Reading a nanobody interface on a bacterial UBP-type domain

A tryptophan offers its broad aromatic ring from a strand of our target, a bacterial UBP-type domain-containing protein, in a site it shares with tyrosines and charged side chains. Our binder is a nanobody of 119 residues. Every structure and outcome here is computed by a structure prediction model, and none has been tested by experiment.

Target sequence: MDLDGACTHINALGAVTRPKKLECEDCIKIGADWVHLRTCQTCGGTRCCDSSPNRHASRHAKSSGHPVVSSAEPGERWLYCYPDDNAAEY

Starting nanobody: EVQLVESGGGVVQPGRSLRLSCAASGFTIRLNFMSWVRQAPGKGLEWIGDIHLGGPLYYNPSLKSLVTISRDDSTNTLYLQMNSLRAEDTAIYYCAKKHIDNPDLFQLWGKGTLVTVSS

In silico complex, binder last:
Amino acid sequence: MDLDGACTHINALGAVTRPKKLECEDCIKIGADWVHLRTCQTCGGTRCCDSSPNRHASRHAKSSGHPVVSSAEPGERWLYCYPDDNAAEY
Amino acid sequence: EVQLVESGGGVVQPGRSLRLSCAASGFTIRLNFMSWVRQAPGKGLEWIGDIHLGGPLYYNPSLKSLVTISRDDSTNTLYLQMNSLRAEDTAIYYCAKKHIDNPDLFQLWGKGTLVTVSS
């Protein structure tokens, strides 16, 4: 992609992957709650944001090396790169 | 250098209006979550409102009728318009950048600009 202000990780995406379900897949396994959802742009998993108790999305980014998430929140059209702390609107 | 610089503060009479500016350098306001926060003398921080990436605005319900947040992307500047100012609006006013993935986390604060509402 060639998004305004986007880092190389964001611009390496061909298309934005949508969430399969609007839930944190890791929170479900442990019966936990989340605040907001992020969808990994490498593997497609949806996980909770860093304002959530478990912070599954950022933990996944660190452990897997998958750098970019999209917001899975309704009406939000942005991407975020954890290593670069960089966002872009699509 | 990454920084936020507020301006436009000063002494104003009750009932008047004032517009504060926040100039950002080292990052793009449009691509971030930005906030206005104030601190009255002897009090804690009071959140005024946010402008999020893409333009959505959110306000403290108790201040919503008195303030307007706006952004000028061409000058990379955030604004706070305040109307019908009262003595209790005397405070240091800060702009701040929030973490995109954690909207409860303030990453960068400006130096603040003092607004004194006094007759």

Numbering runs sequentially along each chain and follows no antibody scheme. CDR1, CDR2 and CDR3 are the nanobody's binding loops. Each candidate makes replacements in the best design so far and is compared with it.

Problem. In CDR3, N102 rests against target D50, while D104 only grazes target S51. Tell me what N102R/D104Y does to predicted affinity.

Solution. It lowers it, and we keep the starting design. The candidate has no reliable placement on the target, so we cannot read new contacts. The larger side chains may crowd the loop, but neither can be singled out.

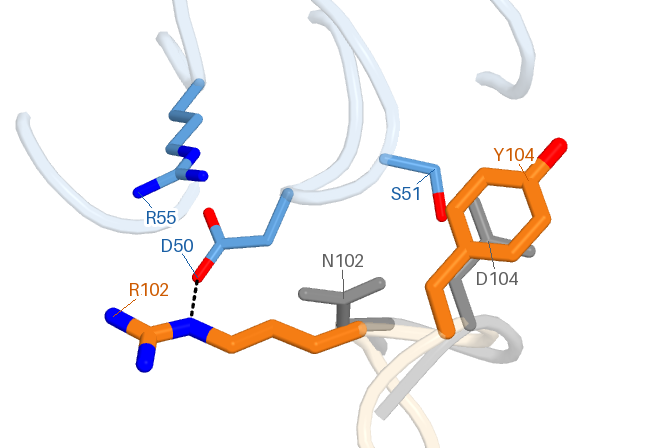
N102R/D104Y, with old side chains in gray, new ones in orange, and target D50, S51 and R55 in blue. The close-ups each come from a single predicted structure, whose polar contacts are dashed; the text goes by what most predictions agree on, which may be fewer bonds.

Problem. D101 in CDR3 forms a salt bridge with target R38, hydrogen bonds to target Y82 and the D50 backbone, and lies against target C49, Y80 and Y82. It also sits near the like charge of D50. What does D101K do to predicted affinity?

Solution. It lowers it, and aspartate stays. The model cannot settle on a bound arrangement. Lysine might suit target D50, but it probably brings a positive charge up against target R38.

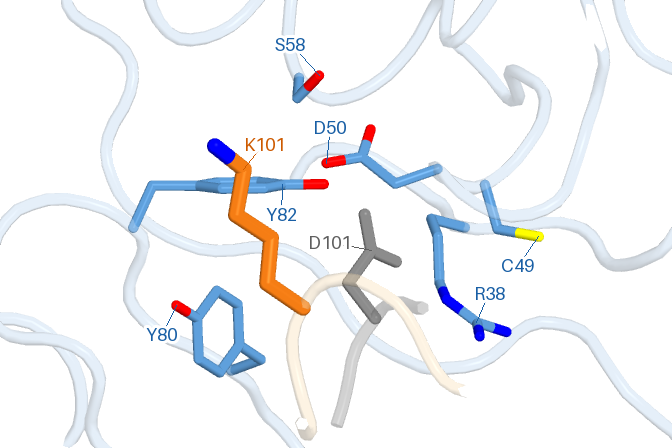
D101K with target R38, C49, D50, Y80 and Y82.

Problem. P103 in CDR3 leans on target S51. Does P103D weaken predicted binding?

Solution. No, it strengthens it greatly, and we carry P103D forward. D103 hydrogen bonds to target S51 through both backbone and side chain. Binder D101 gains a backbone hydrogen bond with that serine, and binder H99 gains a hydrogen bond to target Y80. Proline restricts the backbone and has no amide hydrogen to donate, so replacing it plausibly lets the two loops pair more closely.

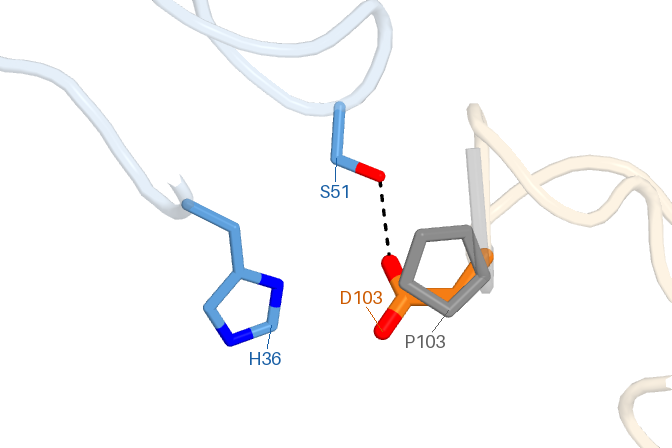
P103D with target H36 and S51.

Problem. L31 in CDR1 brushes target D4, A87, A88 and E89, and L53 in CDR2 sits against target W78 and E89. Classify the predicted effect of L31K/L53W on affinity: enhancing, neutral or detrimental?

Solution. Strongly detrimental, so both leucines stay. W53 keeps the old partners and adds target A87 and A88, while K31 only skims target E89. Binder H99 gains a hydrogen bond to target D85, but binder R30 loses its salt bridge with target D4. Together the replacements may displace CDR1, though we cannot divide the blame.

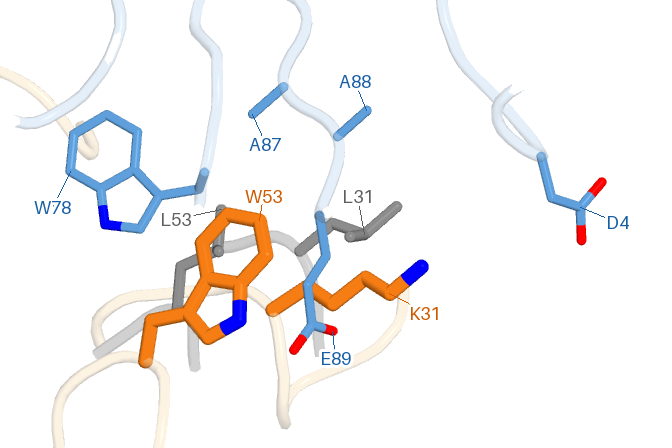
L31K/L53W with target D4, W78, A87, A88 and E89.

Problem. Return to N102 in CDR3, lying against target D50. Tell me what N102T does to predicted affinity.

Solution. It lowers it sharply, and we keep asparagine. No dependable complex emerges. Threonine branches right beside the backbone, which may disfavor the shape this loop needs.

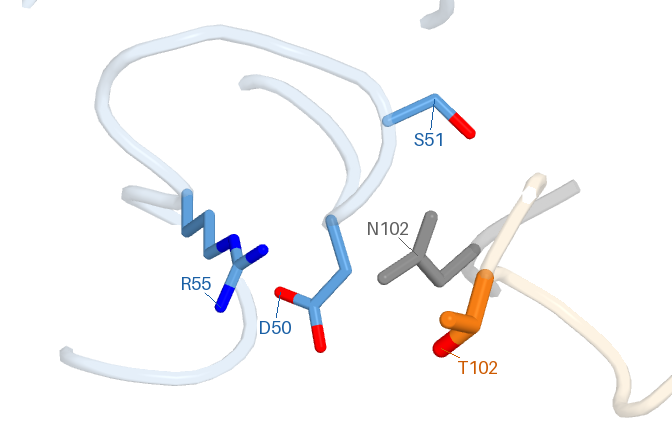
N102T with target D50, S51 and R55.

Problem. L53 in CDR2 contacts target W78 and E89. What does L53I do to predicted affinity?

Solution. It raises it, and L53I is carried forward. Isoleucine touches the same partners, and binder L31 now settles against target A88. A hydrophobic side chain of equal size but different shape may fit better beside the tryptophan and let CDR1 come closer.

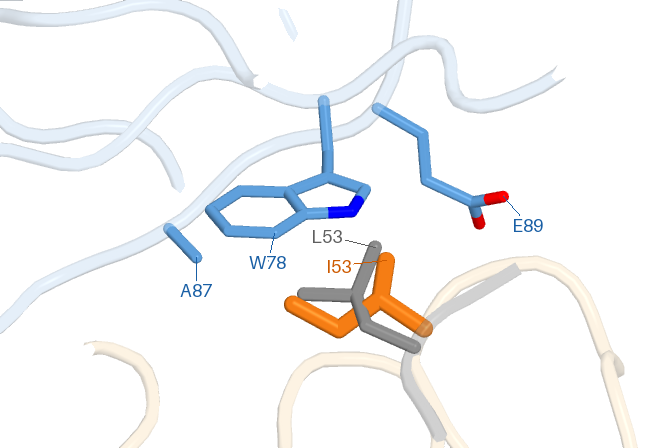
L53I with target W78, A87 and E89.

Problem. In CDR2, P56 has no consistent contact with the target, and Y58 just reaches target E76. Does P56I/Y58F weaken predicted binding?

Solution. No, it strengthens it, and both replacements join the best design so far. I56 lies against target E76, while F58 has no lasting partner. The added packing is a plausible reason, but the replacements arrive together, so neither earns the credit alone.

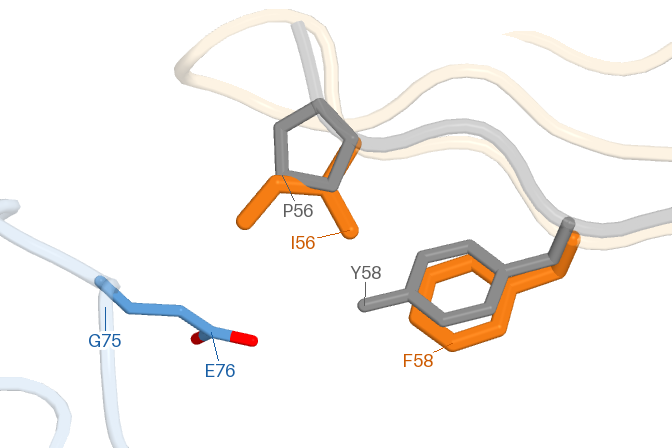
P56I/Y58F with target G75 and E76.

Problem. H99 in CDR3 rests on target Y80 and hydrogen bonds to it. Is H99E enhancing, neutral or detrimental for predicted affinity?

Solution. Strongly detrimental, and histidine stays. E99 makes no sustained contact with the target. The side-chain hydrogen bond from binder D103 to target S51, absent by now from the best design so far, reappears without making up the loss. Glutamate probably cannot reproduce the way the histidine ring combines packing with hydrogen bonding.

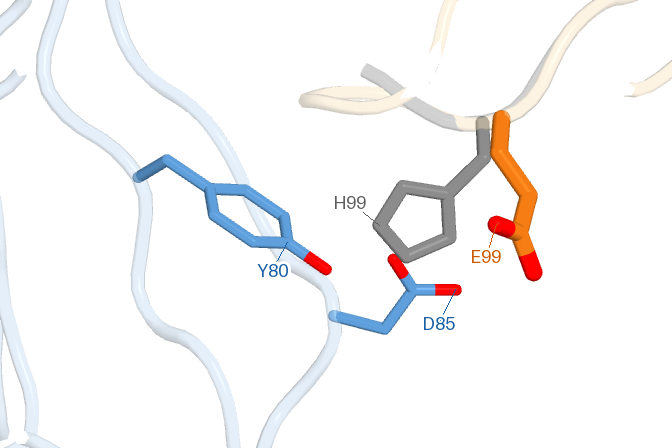
H99E with target Y80 and D85.

Problem. R30 in CDR1 now forms salt bridges with target D4 and E89. Tell me what R30G does to predicted affinity.

Solution. It lowers it, so we retain arginine. Glycine has no side chain to reach either acid. Lost charge pairing is the likely cost, perhaps along with a floppier loop.

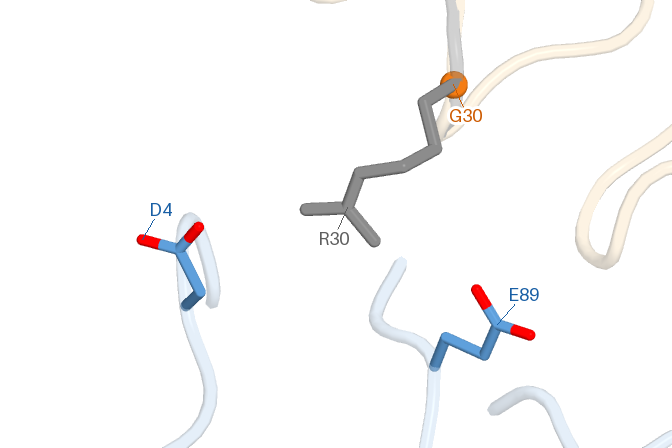
R30G with target D4 and E89.

Problem. N102 in CDR3 still sits against target D50. What does N102Y do to predicted affinity?

Solution. It lowers it, and the candidate is set aside. Tyrosine touches both target D50 and S51, and binder D103 regains its side-chain bond to S51. These contacts do not explain the decline, though the bulky ring may be awkward for the loop.

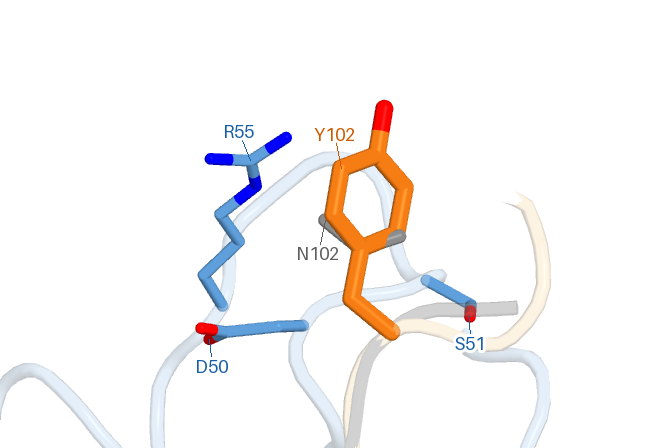
N102Y with target D50, S51 and R55.

Problem. G54 in CDR2 makes only glancing contact with target E89. Does G54R weaken predicted binding?

Solution. Yes, greatly, and glycine stays. R54 lies against target E89 but also against target R77, bringing positive charges together. Binder L31 loses its contact with target A88, although binder D101 and D103 add contacts with target D50 and S51, respectively. Repulsion and added bulk probably outweigh any attraction to the glutamate.

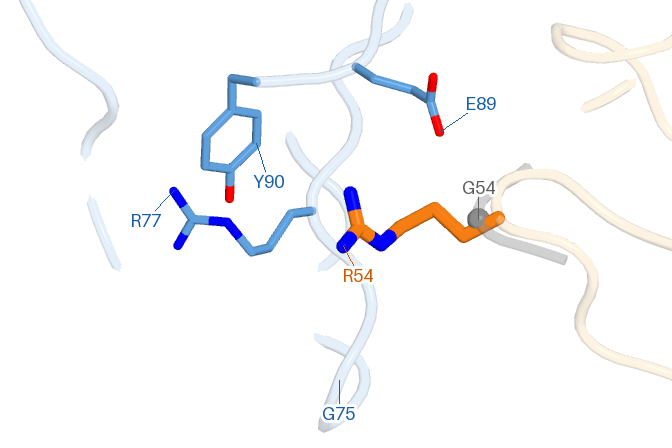
G54R with target G75, R77, E89 and Y90.

Problem. In CDR3, I100 nestles against target W78 and Y80, while D101 holds its network with target R38, C49, D50, S51, Y80 and Y82. Classify the predicted effect of I100V/D101W on affinity: enhancing, neutral or detrimental?

Solution. Strongly detrimental, and neither replacement is kept. The nanobody can no longer be placed with confidence. Valine trims a hydrophobic side chain, and tryptophan puts a large neutral ring where a small acid sat. Either could hurt, and this candidate does not separate them.

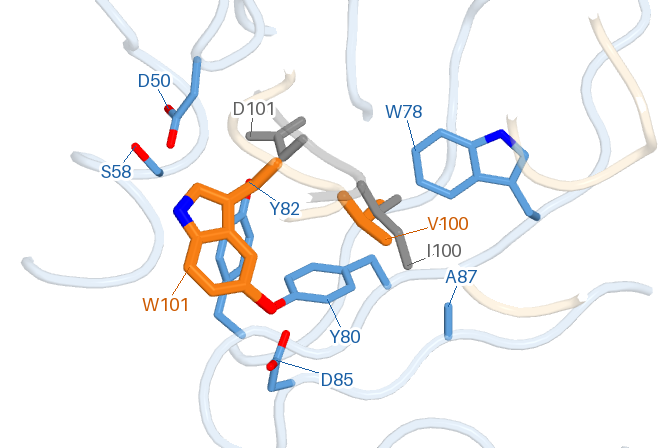
I100V/D101W with target D50, W78, Y80 and Y82.

Problem. Consider binder D101 alone, with its salt bridge to target R38 and its backbone bonds to target D50 and S51. Tell me what D101N does to predicted affinity.

Solution. It lowers it sharply, so aspartate remains. N101 hydrogen bonds to target R38 and Y82 and touches target Y80, but the salt bridge and backbone pairing are gone. Binder H99 also lets go of Y80. Since asparagine is nearly the same size as aspartate, we can infer that the negative charge helps organize this region.

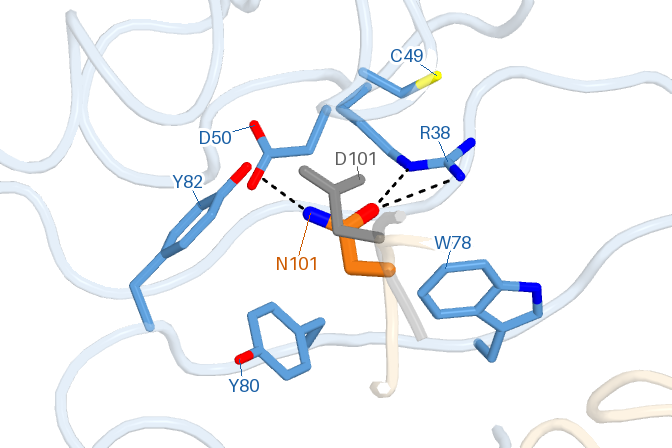
D101N with target R38, C49, D50, Y80 and Y82.

Problem. N102 in CDR3 has target D50 as its packing partner. What does N102Q do to predicted affinity?

Solution. Nothing meaningful; predicted affinity holds steady, and we stay with asparagine. Glutamine keeps the same partner, and binder D103 recovers its side-chain bond to target S51. Given the threonine and tyrosine results, this position seems to accept a longer amide more readily than an early branch or a ring.

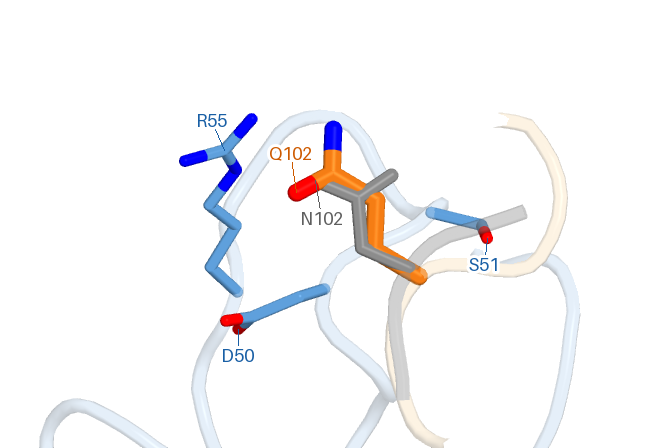
N102Q with target D50, S51 and R55.

Problem. T28 in CDR1 has no regular partner on the target. Does T28S weaken predicted binding?

Solution. No, it looks unaffected, and threonine stays. Serine finds no partner either, so the missing methyl group presumably matters little to the interface.

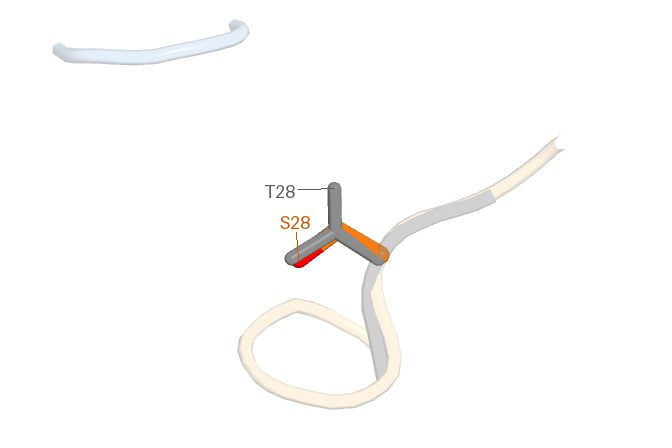
T28S, with no target residue near enough to draw.

Problem. D101 in CDR3 pairs its charge with target R38 and its backbone with target D50 and S51. Is D101Q enhancing, neutral or detrimental for predicted affinity?

Solution. Strongly detrimental, and we keep aspartate. Q101 preserves the backbone pairing, hydrogen bonds to target R38 and Y82, and rests against target D50, Y80 and Y82. Yet the salt bridge is lost, binder H99 leaves target Y80, and binder I56 leaves target E76. Neutral hydrogen bonds apparently cannot stand in for a short, charged side chain here.

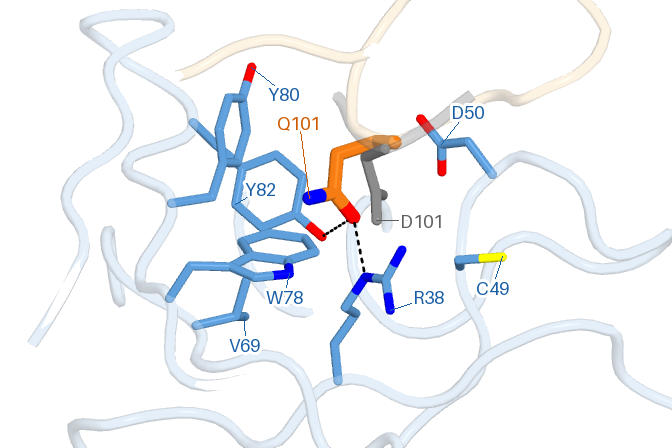
D101Q with target R38, C49, D50, Y80 and Y82.

The best design overall carries L53I/P56I/Y58F/P103D. It is predicted to bind far better than the start, and its interface is modelled with confidence.

Final nanobody: EVQLVESGGGVVQPGRSLRLSCAASGFTIRLNFMSWVRQAPGKGLEWIGDIHIGGILFYNPSLKSLVTISRDDSTNTLYLQMNSLRAEDTAIYYCAKKHIDNDDLFQLWGKGTLVTVSS

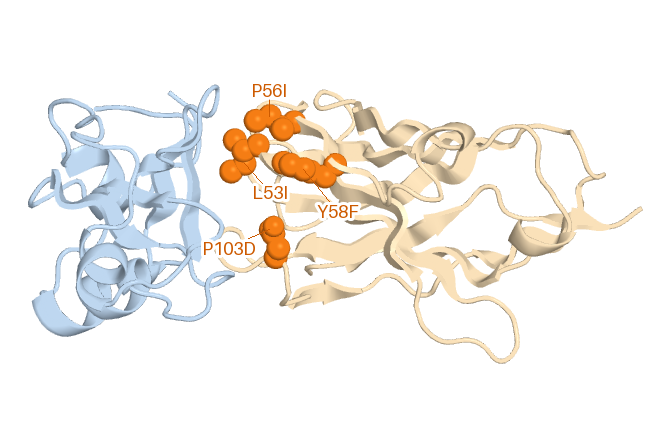
The whole final complex, with the target in pale blue, the binder in pale orange, and the side chains of L53I/P56I/Y58F/P103D as orange spheres.

So what does this target want from a binder? In CDR3, the predictions favor aspartate at 101, facing target R38 and Y82, and histidine at 99 against target Y80. They favor an amide at 102 and aspartate over proline at 103, with the loop's backbone bonded to target D50 and S51. Binder Q107 adds a hydrogen bond to target D85, though its contribution is untested.

Around target W78, the modelled interface uses hydrophobic side chains: binder F33, I53 and I100, of which only position 53 is varied alone. At the edges, the predictions favor arginine at 30 for target D4 and E89, glycine over arginine at 54, and binder I56 with F58 as a pair. Position 28 accepts threonine or serine.

The predictions argue against removing or reversing the charge at 101, placing glutamate at 99, putting threonine or tyrosine at 102, or bringing a positive charge beside target R77. They also disfavor L31K/L53W, a reminder that a larger side chain can touch more of the target in a design that fares worse.